Q: How does a nanobody grip exposed strands and a neighbouring loop, where greasy side chains lie among polar groups that give up water only at a cost? That is the problem at this site on a head-tail adaptor protein from Alphaproteobacteria.

The target: MTPPVLKHRLVLETPMSMPDGAGGQTASWAVLGILWGELMPRTGRETTGETGPLSTASYRIMVRAAPPGQSNRPAPGQRLLLGLRRFRILVVTEADTQGRYLSCLSEEEVAS

The starting nanobody: EVQLLESGGGEVQPGGSLRLSCAASGFTVSKSTMSWYRQAPGKQREWVSTINSDGWISYAESVKGRFTISRDNAKNTLYLQMSSLRAEDTAVYYCAKIPDPSGYSYGGAVSPYWGQGTLVTVKP

Computed backbone of the complex, before any changes:
Amino acid sequence: MTPPVLKHRLVLETPMSMPDGAGGQTASWAVLGILWGELMPRTGRETTGETGPLSTASYRIMVRAAPPGQSNRPAPGQRLLLGLRRFRILVVTEADTQGRYLSCLSEEEVAS
Amino acid sequence: EVQLLESGGGEVQPGGSLRLSCAASGFTVSKSTMSWYRQAPGKQREWVSTINSDGWISYAESVKGRFTISRDNAKNTLYLQMSSLRAEDTAVYYCAKIPDPSGYSYGGAVSPYWGQGTLVTVKP
């Protein structure tokens, strides 16, 4: 396996509930840390979701694997930010047999 | 029982400096993801800075180069050194402990532990 070129600075965030200032709670995101990664366009999983093909904004994002249980290890439901671009993580898998890299299957959220 | 006690707020002239402290008890700051947030009147609480258990540090773009997060492990205390303060920095500043998401269901939101806040006022 050719080592990935981890040139993009990504911010890892997890979903968070926080006070809205009116006695209730609102959904937000908590920053967990910074990762360096490589973004690769999706690789042929385009046939799922006929009513809303996720593949038009899908990316495989490669990062160096933090040990299991560390807060900077990406998990499904979290997101990665590249500047203003936002990528929701759907699946995380080990990218290599030595466990040095993680592959994050992600969807880019389009600004509306 | 997790407790967070902010201090160090006050009034300051533009361009001035303040150092905020957050004394923590019931957990170890150096093994936790710790953040500063702020809330100006009439606005939503906004993220300022994070330091995680590995020592990775991140800042909101609006404060980069002016604010410095740090911690003192012997005192179990989180700090925010603020310099070059501007009127738009006026807010209540909150210390937060972000729970480890590995104990939550995927897609589930963490609920931070918050302090009561300390007011920073930058005079015009």

A: The structures and outcomes here are all computed, not measured. Numbering is sequential along each chain, with no antibody scheme. Each trial edits the current lead, initially this nanobody.

Q: Tyr106, in the binder's CDR3 loop, rests against target Ala75 and Pro76. Tell me if Tyr106Thr alters binding.

A: No, predicted binding is intact. Threonine loses both contacts, suggesting they matter little. Ties like this are not carried forward.

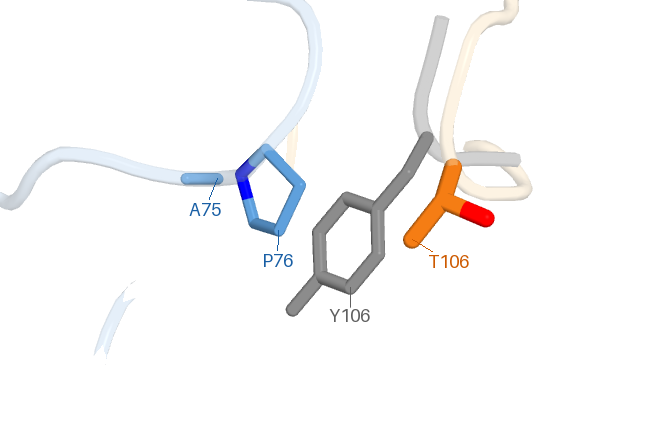
Tyr106Thr beside target Ala75 and Pro76, with the old side chain gray, the new orange and target residues blue. Here and below, any dashes link polar atoms that lie close in one sampled model; the text goes by what most predictions agree on, which may be fewer bonds.

Q: Gly107 in CDR3 grazes target Pro76 and Gly77. Characterise the outcome of Gly107Thr.

A: Essentially unchanged predicted binding. Threonine finds no lasting partner.

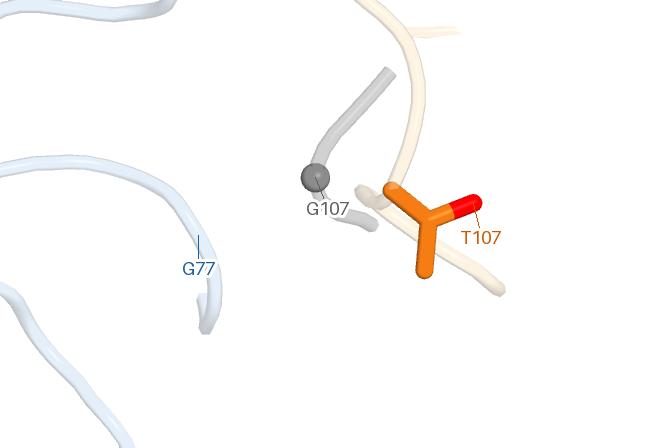
Gly107Thr beside target Gly77.

Q: Ser58 in CDR2 brushes target Arg9 and Ile34. What would you expect from Ser58Ala?

A: Expect roughly unchanged binding. Alanine meets target Ile34 and binder Trp56 reaches target Leu35, apparently to little benefit.

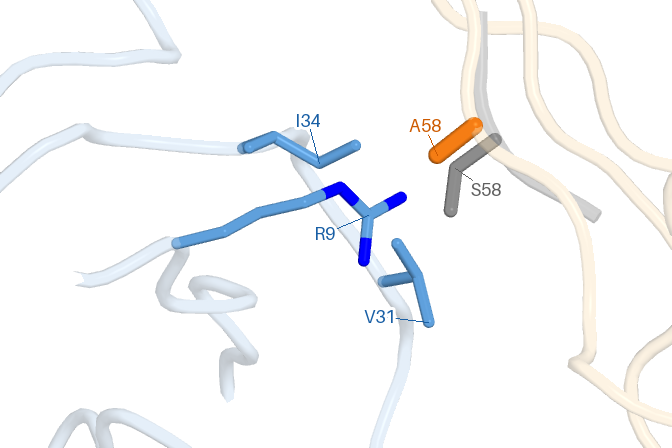
Ser58Ala with target Arg9, Val31 and Ile34.

Q: Thr50 in CDR2 sits against target Val31. Predict the consequence of Thr50Asp.

A: Probably far weaker engagement, so it is dropped. The binder cannot be placed reliably, leaving its contacts unknown. Burying a charge against valine is plausibly costly.

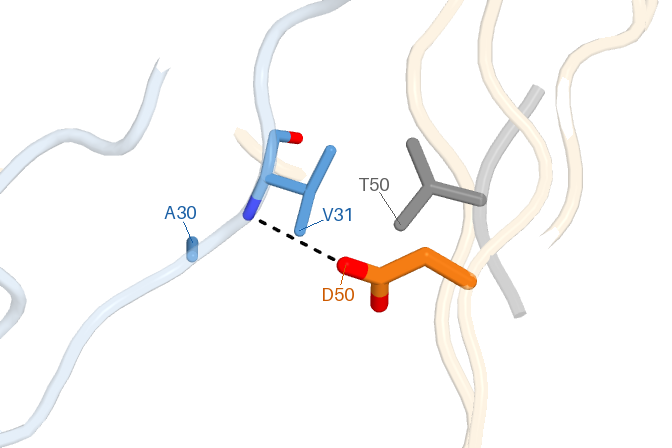
Thr50Asp with target Ala30 and Val31.

Q: Back at Ser58, near target Arg9 and Ile34, tell me if Ser58Lys alters binding.

A: No, modelled binding holds. Lysine only skims target Val31, and binder Pro101 leaves target Thr14. Length alone seems to offer little.

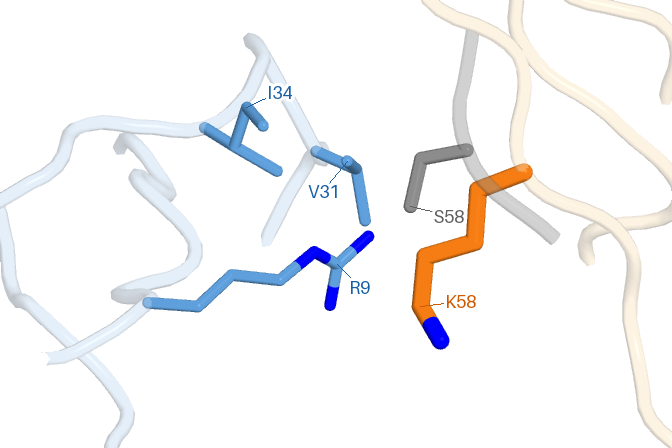
Ser58Lys with target Arg9, Val31 and Ile34.

Q: Thr33 in CDR1 hydrogen-bonds to target Ser71. In CDR3, Tyr106 meets target Ala75 and Pro76, and Ser111 grazes target Ser17. Characterise Thr33Ser/Tyr106Leu/Ser111Ala.

A: Impaired predicted binding, so the current lead stands. Ser33 loses the hydrogen bond, Leu106 keeps only target Pro76, and Ala111 lacks a partner. Binder Tyr37 gains a bond to target Val31's backbone, but binder Asn52 and Pro101 release target Leu32, and Pro101 also target Thr14. These losses may explain it, though no edit is isolated.

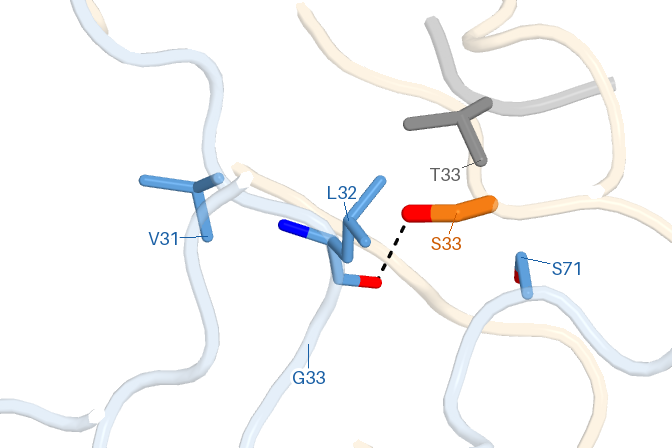
Thr33Ser with target Val31, Leu32, Gly33 and Ser71.

Q: Trp56 in CDR2 leans on target Ile34, Ile98 in CDR3 on target Ala30, and binder Tyr106 on target Ala75 and Pro76. What would you expect from Trp56Tyr/Ile98Phe/Tyr106Thr?

A: Expect similar binding. In a shifted pose, Tyr56 hydrogen-bonds to target Ile34's backbone and touches Asn72, Phe98 retains target Ala30, and Thr106 disengages. New CDR2 bonds to target Gln70 and Ser71 may offset binder Pro101 losing target Thr14 and Leu32.

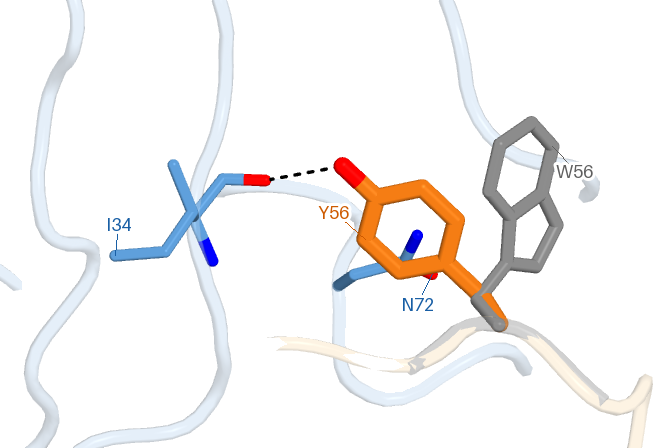
Trp56Tyr with target Ile34 and Asn72, the old binder overlaid on the new pose.

Q: Gly108 in CDR3 just reaches target Pro15. Predict the consequence of Gly108Trp.

A: Probably no change in engagement. Tryptophan also merely brushes that proline, so its ring likely stays exposed.

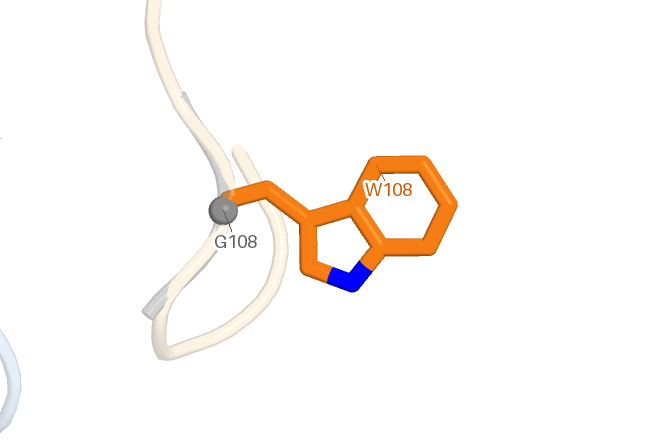
Gly108Trp, with no target residue near enough to draw.

Q: Asp54 in CDR2 hydrogen-bonds to target Asn72. In CDR3, Ala109 touches target Pro15 and Met16, while Val110 touches target Thr14 and Met16 and pairs backbones with Pro15 and Ser17. Tell me if Asp54Leu/Ala109Leu/Val110Ile alters binding.

A: Yes, it strengthens predicted binding and becomes the current lead. Leu54 trades its hydrogen bond for packing against target Asn72, Leu109 adds target Ser17, and Ile110 preserves valine's contacts. Larger nonpolar side chains plausibly bury more surface around the paired backbones, but the credit belongs to the set.

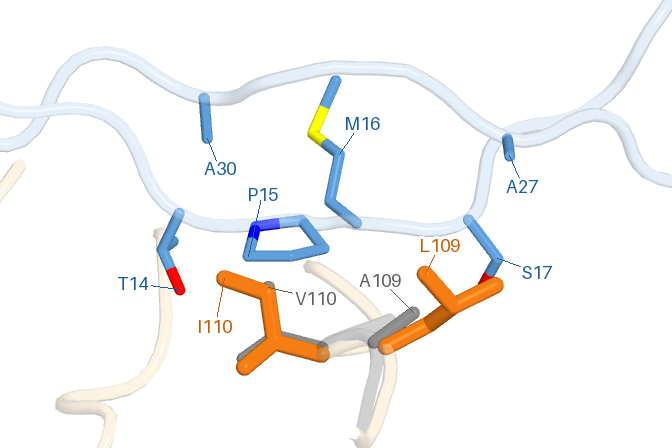
Val110Ile and Ala109Leu with target Thr14 through Ser17, Ala27 and Ala30.

Q: Tyr104 in CDR3 has no consistent target partner. Characterise Tyr104Arg.

A: Much the same predicted binding. Arginine also stays free, likely in solvent, although binder Leu109 picks up target Ala27.

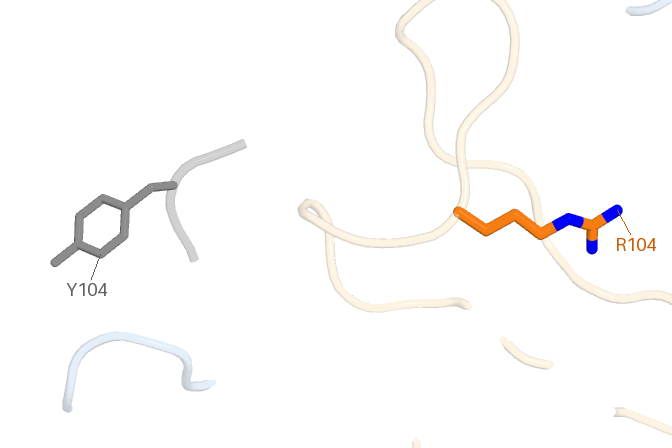
Tyr104Arg, the old binder overlaid on the new pose, with no target residue in range.

Q: Binder Thr33 bonds to target Ser71. In CDR3, Pro101 meets target Leu32, and Leu109 covers target Pro15 through Ser17. What would you expect from Thr33Val/Pro101Val/Leu109Gly?

A: Expect weaker binding, so these are dropped. Val33 swaps its hydrogen bond for contact with target Leu32, while Val101 and Gly109 make only glancing contacts. Lost CDR3 packing is a likely contributor.

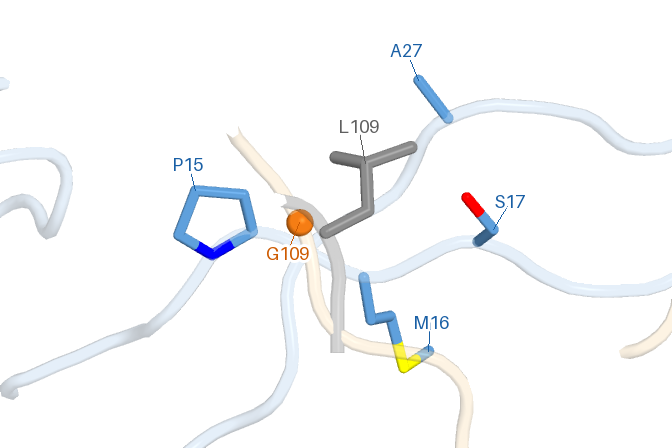
Leu109Gly with target Pro15, Met16, Ser17 and Ala27.

Q: In the current lead, Ser58 has no lasting hold on the target. Predict the consequence of Ser58Met.

A: Probably stronger engagement, and this becomes the current lead. Methionine lies across target Val31 and Ile34, and binder Leu109 gains target Ala27. This greasy patch seems to suit a long, uncharged side chain, which neither alanine nor lysine supplies.

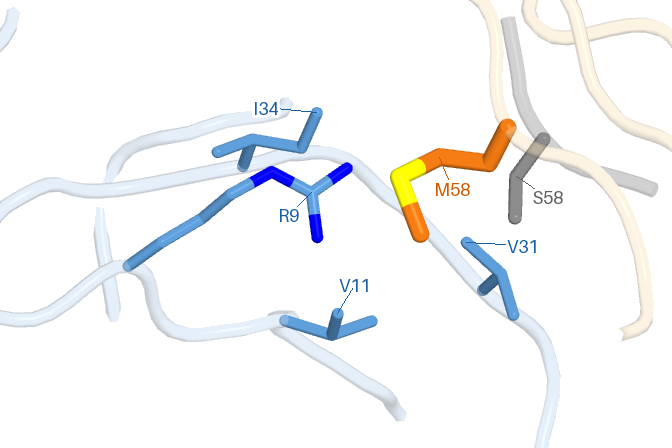
Ser58Met with target Arg9, Val11, Val31 and Ile34.

Q: Binder Ile98 rests on target Ala30. Tell me if Ile98Val alters binding.

A: Yes, predicted binding is severely compromised, so isoleucine stays. Valine loses that contact and only grazes target Leu32, while binder Pro101 moves from target Thr14 and Leu32 to Gly69. Removing one carbon may unseat CDR3, whereas the larger phenylalanine is tolerated in the earlier combination.

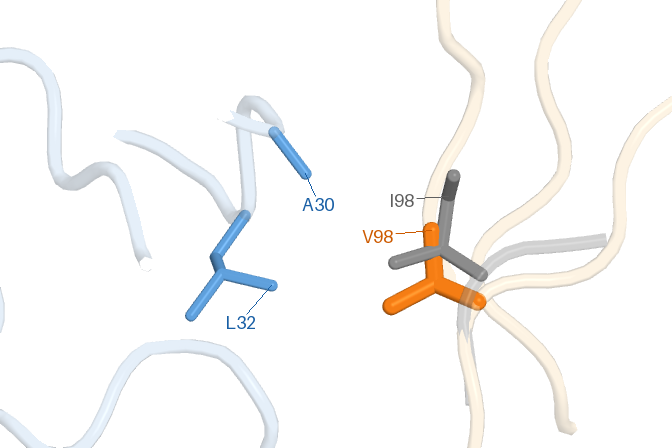
Ile98Val with target Ala30 and Leu32.

Q: Binder Thr33 now skims target Val31, Leu32 and Ser71, and binder Thr50 meets target Val31. Binder Ile110 lies along target Thr14 through Ser17. Characterise Thr33Arg/Thr50Asn/Ile110Leu.

A: Greatly impaired predicted binding, so none is kept. Arg33 hydrogen-bonds to the target backbone at Leu32 and Ser71, and Asn50 does so at Val31. Leu110 keeps its contacts and adds a bond to target Ser17. However, binder Asn52, Leu54 and Ile98 lose target Leu32, Asn72 and Ala30 respectively. New hydrogen bonds apparently cannot repay those losses.

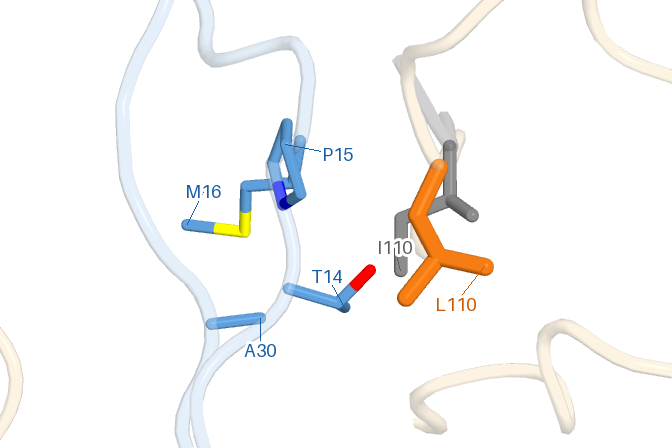
Ile110Leu with target Thr14, Pro15, Met16 and Ala30.

Q: Binder Met58 covers target Val31 and Ile34, Ile98 meets target Ala30, and Gly107 brushes target Pro15, Pro76 and Gly77. What would you expect from Met58Leu/Ile98Val/Gly107Val?

A: Expect much weaker binding, so the current lead stands. The binder repositions, with Leu58 on target Val11, Gly33 and Ile34, Val98 on target Ala30, and Val107 free. Binder Arg45, Leu109 and Ser111 lose target Pro19, Ala27 and Ser17 respectively. Ile98Val is suspect from its solo trial, although its contact survives here.

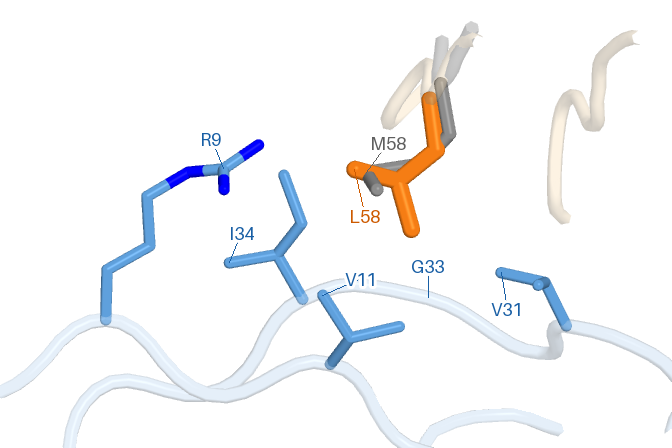
Met58Leu with target Arg9, Val11, Val31, Gly33 and Ile34.

Q: Thr28 in CDR1 sits clear of the target, binder Leu54 meets target Asn72, and binder Met58 spans target Val31 and Ile34. Predict the consequence of Thr28Ala/Leu54Asp/Met58Ala.

A: Probably weaker engagement, so these are set aside. Neither alanine engages, and Asp54 only skims target Gln70 and Asn72. Binder Trp56 gains target Val31, seemingly too little to replace the lost packing.

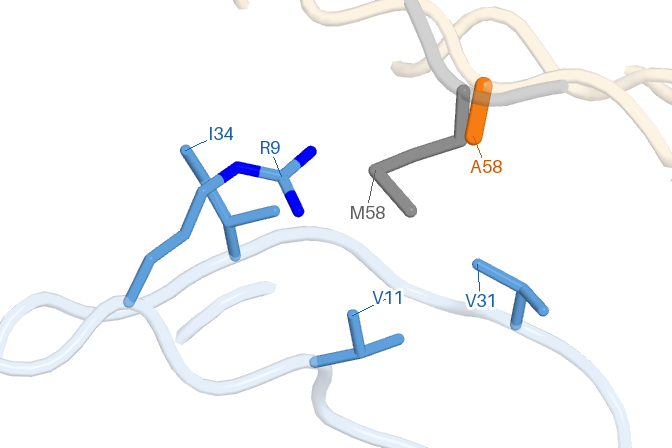
Met58Ala with target Arg9, Val11, Val31 and Ile34.

Q: With Met58 still on target Val31 and Ile34, tell me if Met58Ala alone alters binding.

A: Yes, modelled binding is compromised, so methionine stays. Alanine holds neither residue, supporting the idea that nonpolar reach matters here.

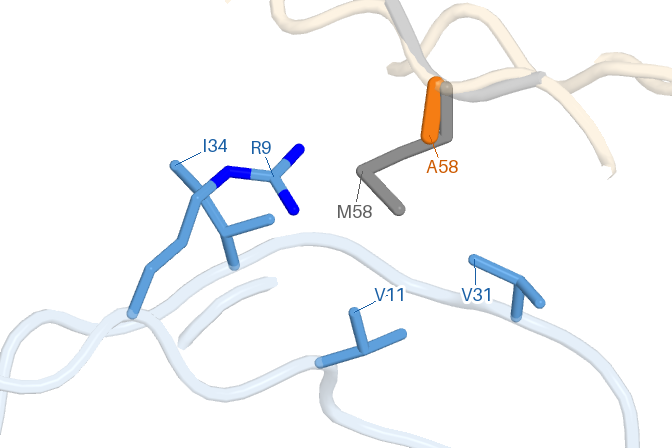
Met58Ala beside target Arg9, Val11, Val31 and Ile34.

Q: Binder Trp56 lies against target Ile34. Characterise Trp56Asp.

A: Improved predicted binding, making this the current lead. Aspartate keeps that contact and hydrogen-bonds to the same residue's backbone. A compact acceptor may suit the exposed strand. Tyrosine also bonds there in the earlier combination without a gain, so the bond alone may not explain it.

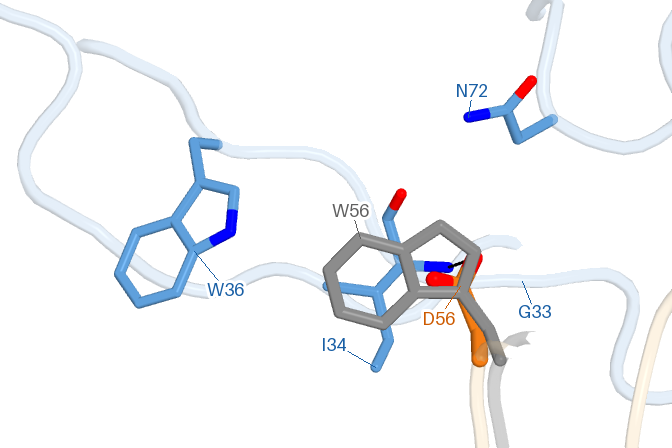
Trp56Asp with target Gly33, Ile34, Trp36 and Asn72.

Q: Binder Ser111 lightly touches target Ser17. What would you expect from Ser111Tyr?

A: Expect roughly unchanged binding, so serine stays. Tyrosine settles against target Ser17, apparently adding little.

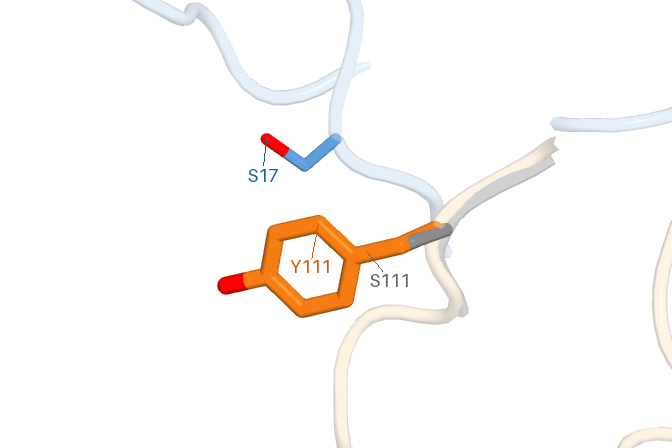
Ser111Tyr beside target Ser17.

Q: Which design comes out best overall?

A: The one carrying Asp54Leu/Trp56Asp/Ser58Met/Ala109Leu/Val110Ile. Its predicted binding is far better than the start's, and its interface is confidently modelled.

Its sequence: EVQLLESGGGEVQPGGSLRLSCAASGFTVSKSTMSWYRQAPGKQREWVSTINSLGDIMYAESVKGRFTISRDNAKNTLYLQMSSLRAEDTAVYYCAKIPDPSGYSYGGLISPYWGQGTLVTVKP

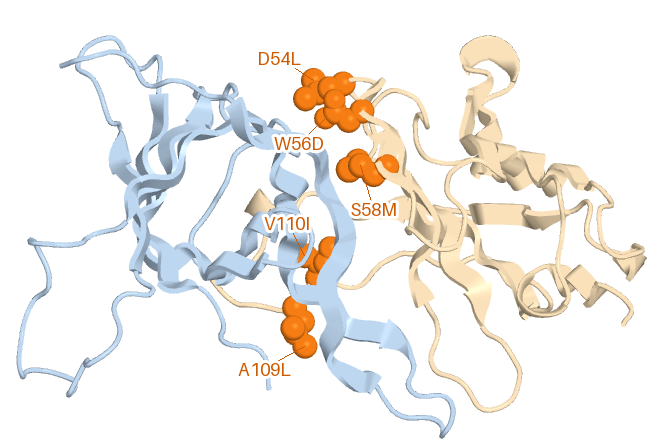
The final complex, target pale blue and binder pale orange, with side chains that differ from the start as orange spheres.

Q: What does this target want from a binder?

A: The predictions favor nonpolar cover over its strands, secured by hydrogen bonds to its backbone. In CDR3, that means sizeable aliphatic residues: Leu109 and Ile110 along target Thr14 through Ser17, and Ile98 on target Ala30, with binder Pro101 against target Thr14 and Leu32. Framework Tyr37, Arg45 and Trp114 together cover target Met16, Met18 and Pro19.

In CDR2, they favor long, nonpolar Met58 and small, neutral Thr50 over target Val31, with compact, polar Asn52 and Asp56 bonding to the target backbone at Leu32 and Ile34. Binder positions 104, 106 to 108 and 111 appear tolerant. The predictions discourage aspartate at 50, shortening Ile98, trimming Met58 to alanine, and adding hydrogen bonds at the expense of existing packing.